# Nanobody mutations against a Bilophila amino acid-binding protein

The target, an amino acid-binding protein from Bilophila: MSNDLITTVHDLVLESPIGAKAIAQAVGKPYSTLLREVNPYDTGAKLGAETLMHIMKTTGNVTPLEKMALEMGYRLEPAEGMGSTVRA

The starting nanobody, numbered sequentially: QLQLVESGGGLVQAGGSMRLSCAASGSSGVYNWGWHRQAPGKQRELVAAIYDDTIFYDDSVKGRFTISRDNTKNTVYLQMNSLKVEDTAVYYCARFEPGVGGGYYWGQGTQVTVSS

The two are predicted to dock like this:
Amino acid sequence: MSNDLITTVHDLVLESPIGAKAIAQAVGKPYSTLLREVNPYDTGAKLGAETLMHIMKTTGNVTPLEKMALEMGYRLEPAEGMGSTVRA
Amino acid sequence: QLQLVESGGGLVQAGGSMRLSCAASGSSGVYNWGWHRQAPGKQRELVAAIYDDTIFYDDSVKGRFTISRDNTKNTVYLQMNSLKVEDTAVYYCARFEPGVGGGYYWGQGTQVTVSS
């Protein structure tokens, strides 16, 4: 389950059109450090909650947050004003 | 639907300047934007991005290109100075829509050709 969450974040970072280097800059980490923290097979590096939040804010992709909520038995609803543009 | 329309491209001599614009349909607001480019035979690459309160530039354009946005006009800009032949490409704007799965929307592209 935590491996599934980290895999989701890994794919999000590597597939984001903004690019992993830009994400690293936004979260205040060296590029290689970010890549290790989101690597689900790196047993020595951990992804912190603050870094995860910055990744979601930078990319706009909150799928990791949805996975966490569902795992805890909750669902996400957009906050008022922020969710007015959810249809695309 | 969100639609993005680039404008401002064309032919320019090396050393010259050009400003690209990209306007989005829909509600105005504070959004994250990117400019990408794709040269013939190459993959699309990020050139500049503005996200939250941070701006990113690719090393190849740093110091020469400036990204900016006008949140009241739903518009992002790319000011390109000291243009080089290597900057020749189709330039695409993108906007990031927050949400589950994330929304990342592309414009149709505008050609920039830098002649020597």

All structures and binding outcomes here are computational predictions, and none has been measured.

## CDR3 and the neighbouring loops

How would you characterise the effect of the binder mutations Thr54 to Gln, Tyr104 to Trp and Tyr105 to Phe?

Result: Predicted binding is impaired, so the starting nanobody remains the working design. Of the three original residues, only Tyr104 has a steady contact, with target Pro17. The mutant cannot be placed reliably, leaving the cause open.

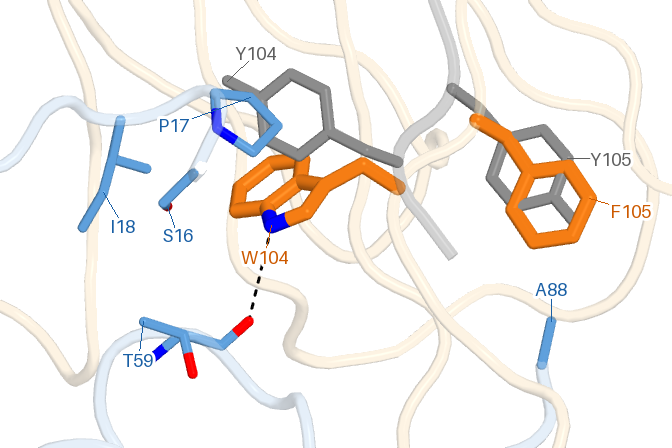
Tyr104 to Trp and Tyr105 to Phe, with old side chains gray, new ones orange, and target residues including Pro17 and Ile18 blue. The close-ups each come from a single predicted structure, whose polar contacts are dashed; the text goes by what most predictions agree on, which may be fewer bonds.

Is combining Ser27 to Arg, Pro98 to Ala and Gly102 to Gln deleterious to binding?

Result: No, it is predicted to be about neutral, and is not kept. All three positions only graze the target before and after, which may explain their tolerance.

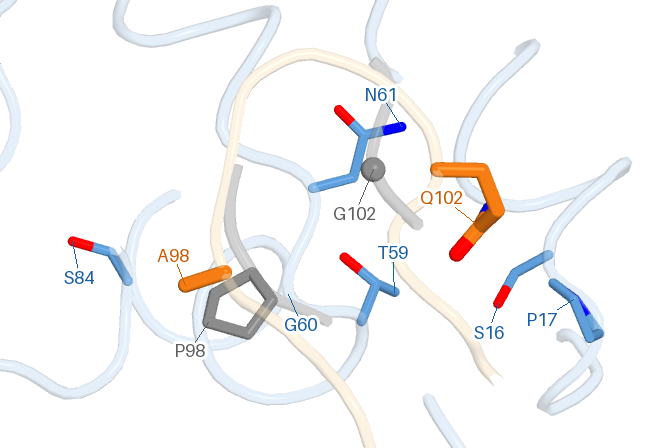
Gly102 to Gln and Pro98 to Ala, with target Gly60 and Asn61.

Suppose someone makes Asp52 to Ser, Phe96 to His and Glu97 to Tyr. Would that be an upgrade?

Result: No, a predicted downgrade. Binder Phe96 rests against target Ile18, while the other two make only glancing contact. A polar histidine may suit that hydrophobic spot less well, but no dependable model of this triple mutant emerges.

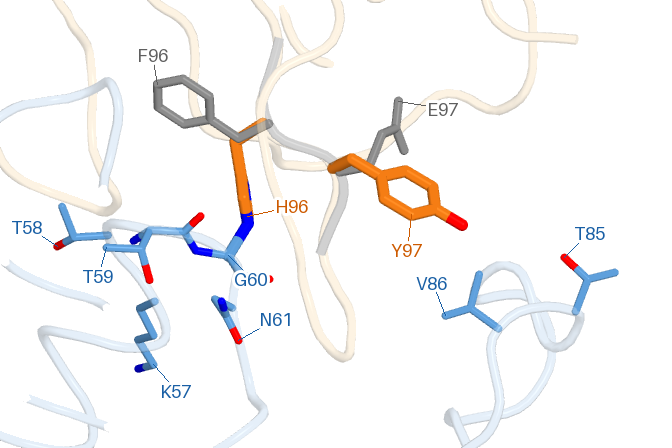
Phe96 to His and Glu97 to Tyr, with target Thr59, Gly60 and Thr85.

## CDR2 and the surface around target Ala22

Briefly, what does Tyr51 to Leu do to binding?

Result: It greatly improves predicted binding, and this mutant becomes the working design. Tyrosine contacts target Ile18, Ala26 and Thr58 and hydrogen-bonds to the Ala22 backbone. Leucine gives up that bond but packs against all four, and binder Thr54 now reaches target Ala26. The smaller aliphatic side chain probably lets the loop settle against this largely nonpolar patch.

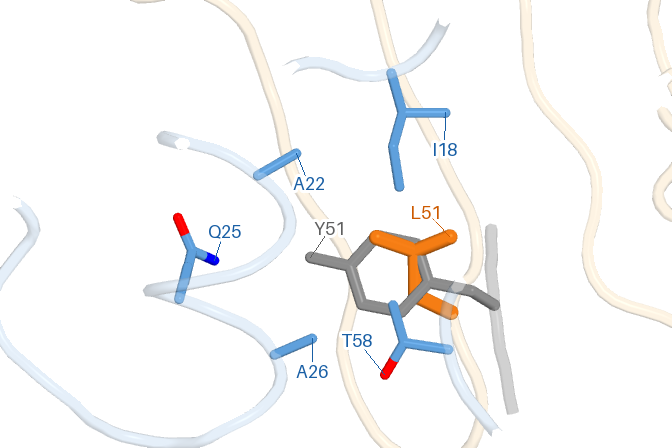
Tyr51 to Leu, with target Ile18, Ala22, Ala26 and Thr58.

Is combining Leu51 to Ser, Thr54 to Tyr and Phe56 to Ser bad news for binding?

Result: Yes, predicted binding suffers badly. The serines replace two hydrophobic side chains covering target Ala22, while tyrosine adds bulk where threonine meets target Ala26. No convincing complex forms, and any of the three could contribute.

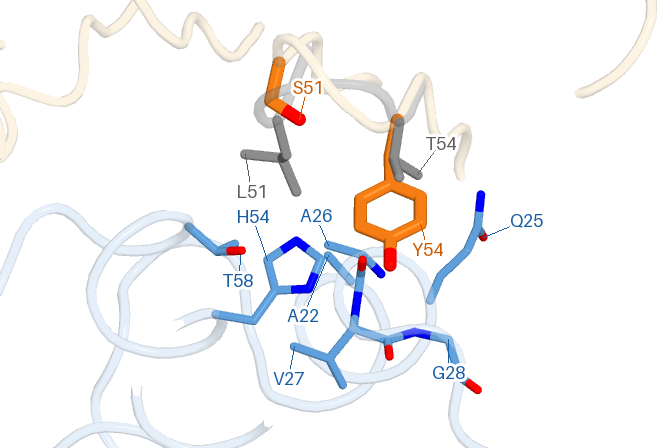
Leu51 to Ser and Thr54 to Tyr, overlaid on the working design's pose, with target Ala22, Ala26 and Thr58.

Relative to the working design, is the Leu51 to Gly mutant a tighter or a looser binder?

Result: It is predicted to be much looser. Glycine has no side chain to fill the patch, and the binder's placement becomes uncertain. Leucine's advantage therefore seems to depend on its own packing as well as its smaller size.

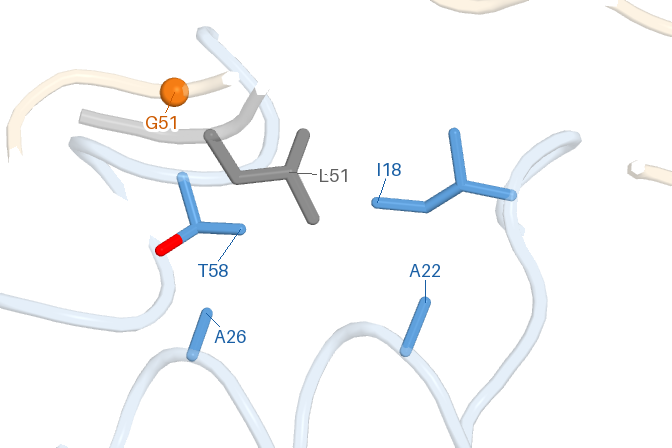
Leu51 to Gly, overlaid on the working design's pose, with target Ile18, Ala22, Ala26 and Thr58.

## The CDR3 glycines and target Asn61

How would you characterise the effect of Gly101 to Thr with Tyr104 to Met?

Result: Predicted binding is severely impaired. Methionine retains tyrosine's contacts with target Pro17 and Ile18, but binder residue 101 loses its backbone hydrogen bonds to target Asn61 and Thr63. The binder shifts, and its Phe96 leaves target Thr59. Glycine may permit a backbone shape that threonine resists, though neither mutation is tested alone.

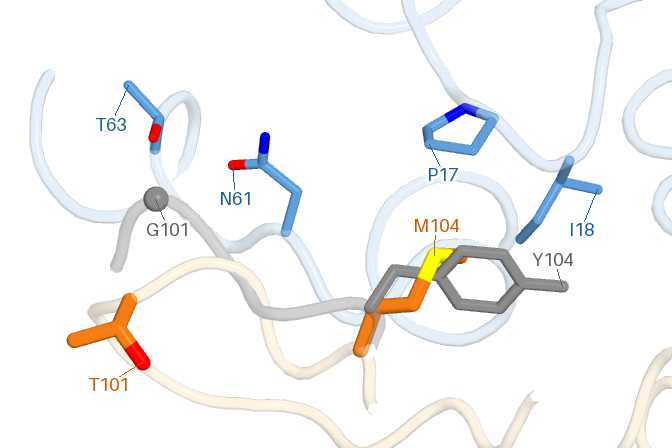
Gly101 to Thr and Tyr104 to Met, with target Pro17, Ile18, Asn61 and Thr63.

Is Gly102 to Leu deleterious to binding?

Result: Yes, it is predicted to be deleterious. Glycine skims target Gly60 and Asn61, and leucine merely skims Pro17 and Asn61. Meanwhile binder Leu51 loses target Ala22 and Ala26, suggesting that bulk here disturbs packing elsewhere.

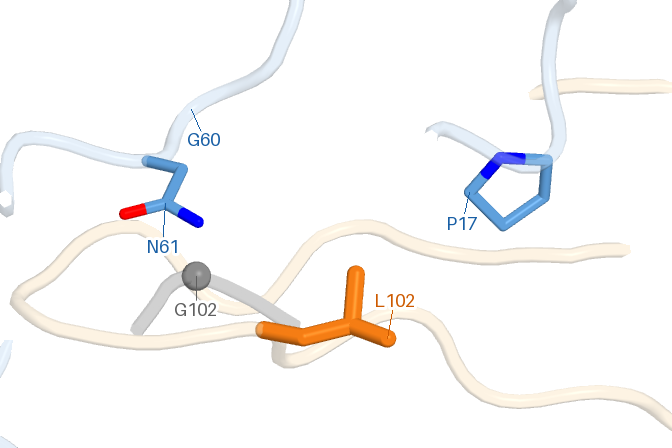
Gly102 to Leu, with target Pro17, Gly60 and Asn61.

## Around target Ile18, Ala22 and Lys57

Suppose someone makes Leu51 to Phe, Asp52 to Glu and Arg95 to His. Would that be an upgrade?

Result: No, a predicted downgrade. Phenylalanine keeps leucine's partners, glutamate reaches target Lys57, and binder residue 95 still has no steady contact. Binder His36 gains target Pro17, while binder Phe96 loses target Thr59. These contacts do not clearly explain the decline.

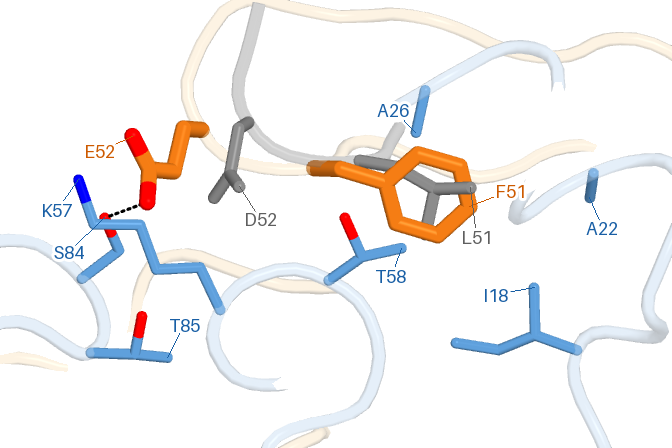
Leu51 to Phe and Asp52 to Glu, with target Ile18, Ala22 and Lys57.

Briefly, what do Asp52 to Glu and Phe96 to Tyr do to binding?

Result: They improve predicted binding, and both join the working design. Aspartate only brushes target Lys57, whereas the longer glutamate lies against it, perhaps helped by their opposite charges. Tyrosine keeps target Ile18 but not Thr59. Binder His36 and Val100 gain target Pro17 and Thr63 respectively, while binder Tyr104 loses target Ile18. Neither mutation can take sole credit.

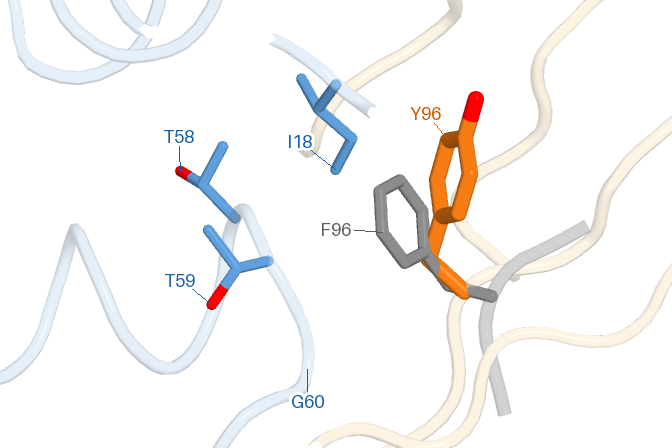
Phe96 to Tyr, with target Ile18, Thr59 and Gly60.

Is Phe56 to Tyr bad news for binding?

Result: No, the prediction is roughly neutral, and phenylalanine stays. Either ring covers target Ala22 and Gln25, and tyrosine's added contact with target Lys21 brings no evident benefit.

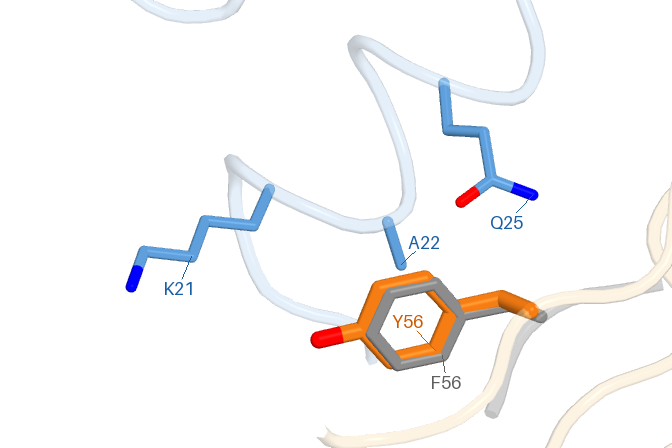
Phe56 to Tyr, with target Lys21, Ala22 and Gln25.

Relative to the working design, does the Asn32 to Tyr mutant bind more tightly or more loosely?

Result: Far more loosely, by prediction. This CDR1 asparagine hydrogen-bonds to the backbone of target Lys57 and Thr58. A bulky ring probably cannot reproduce the small amide's geometry, although the mutant's pose is too uncertain to confirm this.

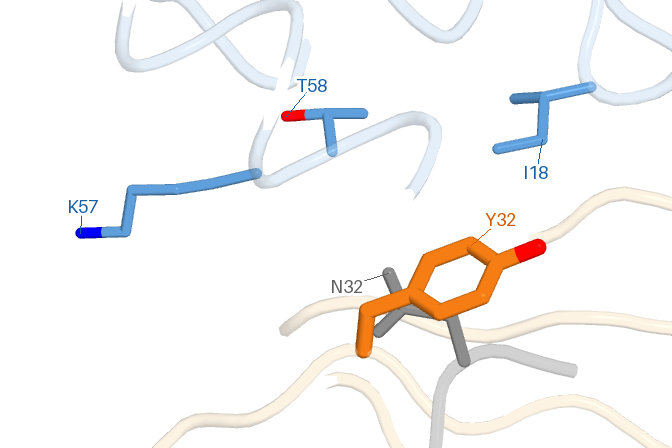
Asn32 to Tyr, with target Ile18, Lys57 and Thr58.

How would you characterise the effect of Leu51 to Tyr?

Result: Predicted binding is greatly impaired. Of leucine's partners, tyrosine retains only target Thr58. Binder Asn32 loses its bond to that residue, and binder Glu52 leaves target Lys57. A new hydrogen bond from binder Tyr104 to target Ser16 does not compensate. The ring appears too large for this site.

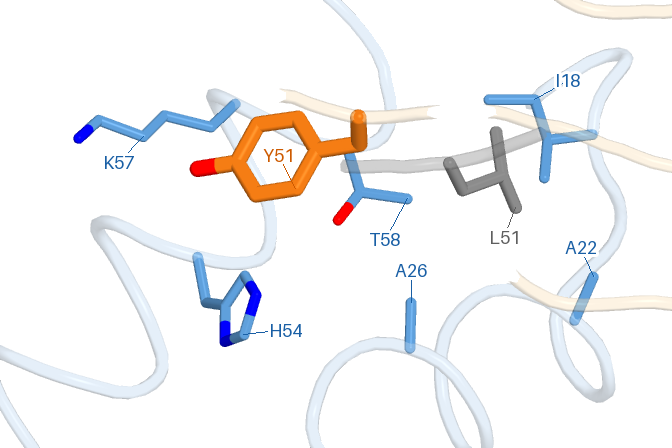
Leu51 to Tyr, with target Ile18, Ala22, Ala26 and Thr58.

## CDR3 from target Pro17 to Glu66

Is combining Ile55 to Gln, Tyr96 to Leu and Tyr104 to Phe deleterious to binding?

Result: Yes, it is computed to be deleterious. Glutamine preserves the backbone hydrogen bond to target Gln25. Leucine trades target Ile18 for Thr59 and Gly60, while phenylalanine keeps target Pro17 and adds Ile18. Binder Pro98 gains target Gly60, but binder His36 and Val100 lose target Pro17 and Thr63. The mutations' individual effects cannot be separated.

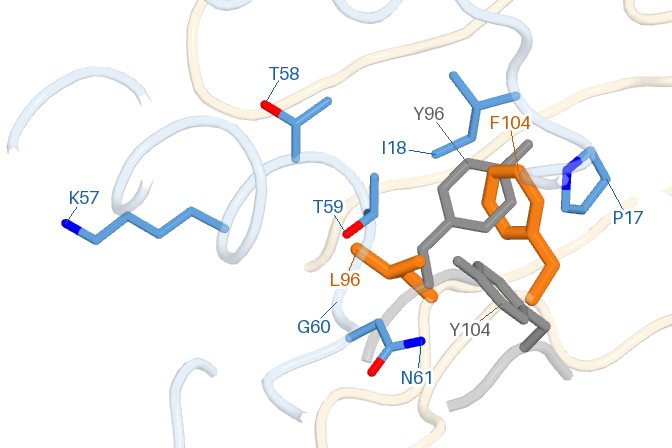
Tyr96 to Leu and Tyr104 to Phe, with target Pro17, Ile18, Thr59 and Gly60.

Suppose someone makes Tyr96 to His alone. Would that be an upgrade?

Result: No, a predicted downgrade. Histidine leaves target Ile18 to lie against Thr59 and hydrogen-bond to its backbone. Binder Tyr104 picks up target Ile18, but binder Val100 loses target Thr63. A larger ring reaching Ile18 seems more useful here than the new polar bond.

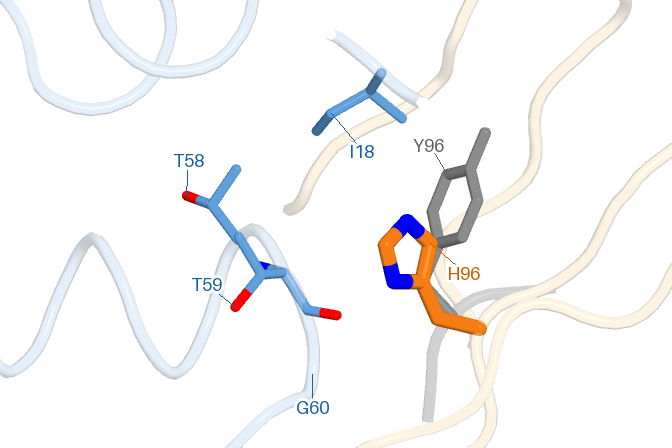
Tyr96 to His, with target Ile18 and Thr59.

Briefly, what do Pro98 to Arg, Val100 to Ile and Tyr104 to Thr do to binding?

Result: They improve predicted binding, and all three are kept. Arginine packs against target Val62, which proline hardly reaches. Isoleucine retains target Glu66 and exchanges Thr63 for Leu76, while threonine preserves contact with target Pro17. Added nonpolar packing may explain the gain, but no mutation is isolated.

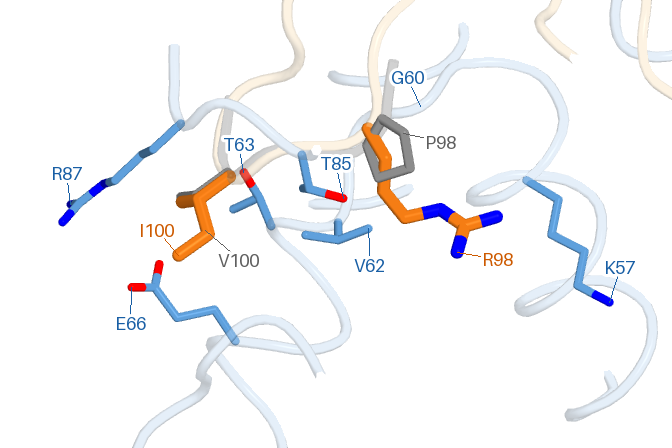
Val100 to Ile and Pro98 to Arg, with target Val62, Thr63 and Glu66.

## The whole interface

This mutant is the best design overall, predicted to bind far better than the start: QLQLVESGGGLVQAGGSMRLSCAASGSSGVYNWGWHRQAPGKQRELVAAILEDTIFYDDSVKGRFTISRDNTKNTVYLQMNSLKVEDTAVYYCARYERGIGGGTYWGQGTQVTVSS

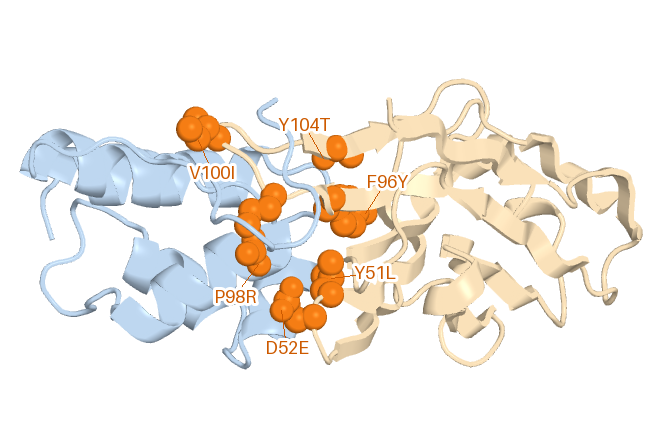
The final complex, with the target pale blue, the binder pale orange and side chains that differ from the start as orange spheres.

The predictions most clearly favor a medium-sized aliphatic side chain at binder position 51, where leucine fits among target Ile18, Ala22, Ala26 and Thr58. They also favor a small amide at binder position 32 for the target's Lys57 and Thr58 backbone, and six-membered aromatic rings at binder positions 56 and 96, against target Ala22 and Ile18 respectively.

In CDR3, the favored design retains Gly99 and Gly101, whose backbones hydrogen-bond along target Gly60 to Thr63. Binder Glu52, Tyr96, Arg98, Ile100 and Thr104 improve predictions in combination, pointing to an acidic side chain by target Lys57 and longer ones by Val62 and Leu76. The binder framework contributes too: His36, Leu46 and Trp106 cover target Pro17 and Ile18, and binder Asp59 forms a salt bridge with target Lys21.

On the binder, the predictions disfavor glycine or tyrosine at 51, tyrosine at 32, histidine at 96, leucine at 102 and possibly threonine at 101. At both 51 and 96, they favor well-fitted packing over an extra hydrogen bond.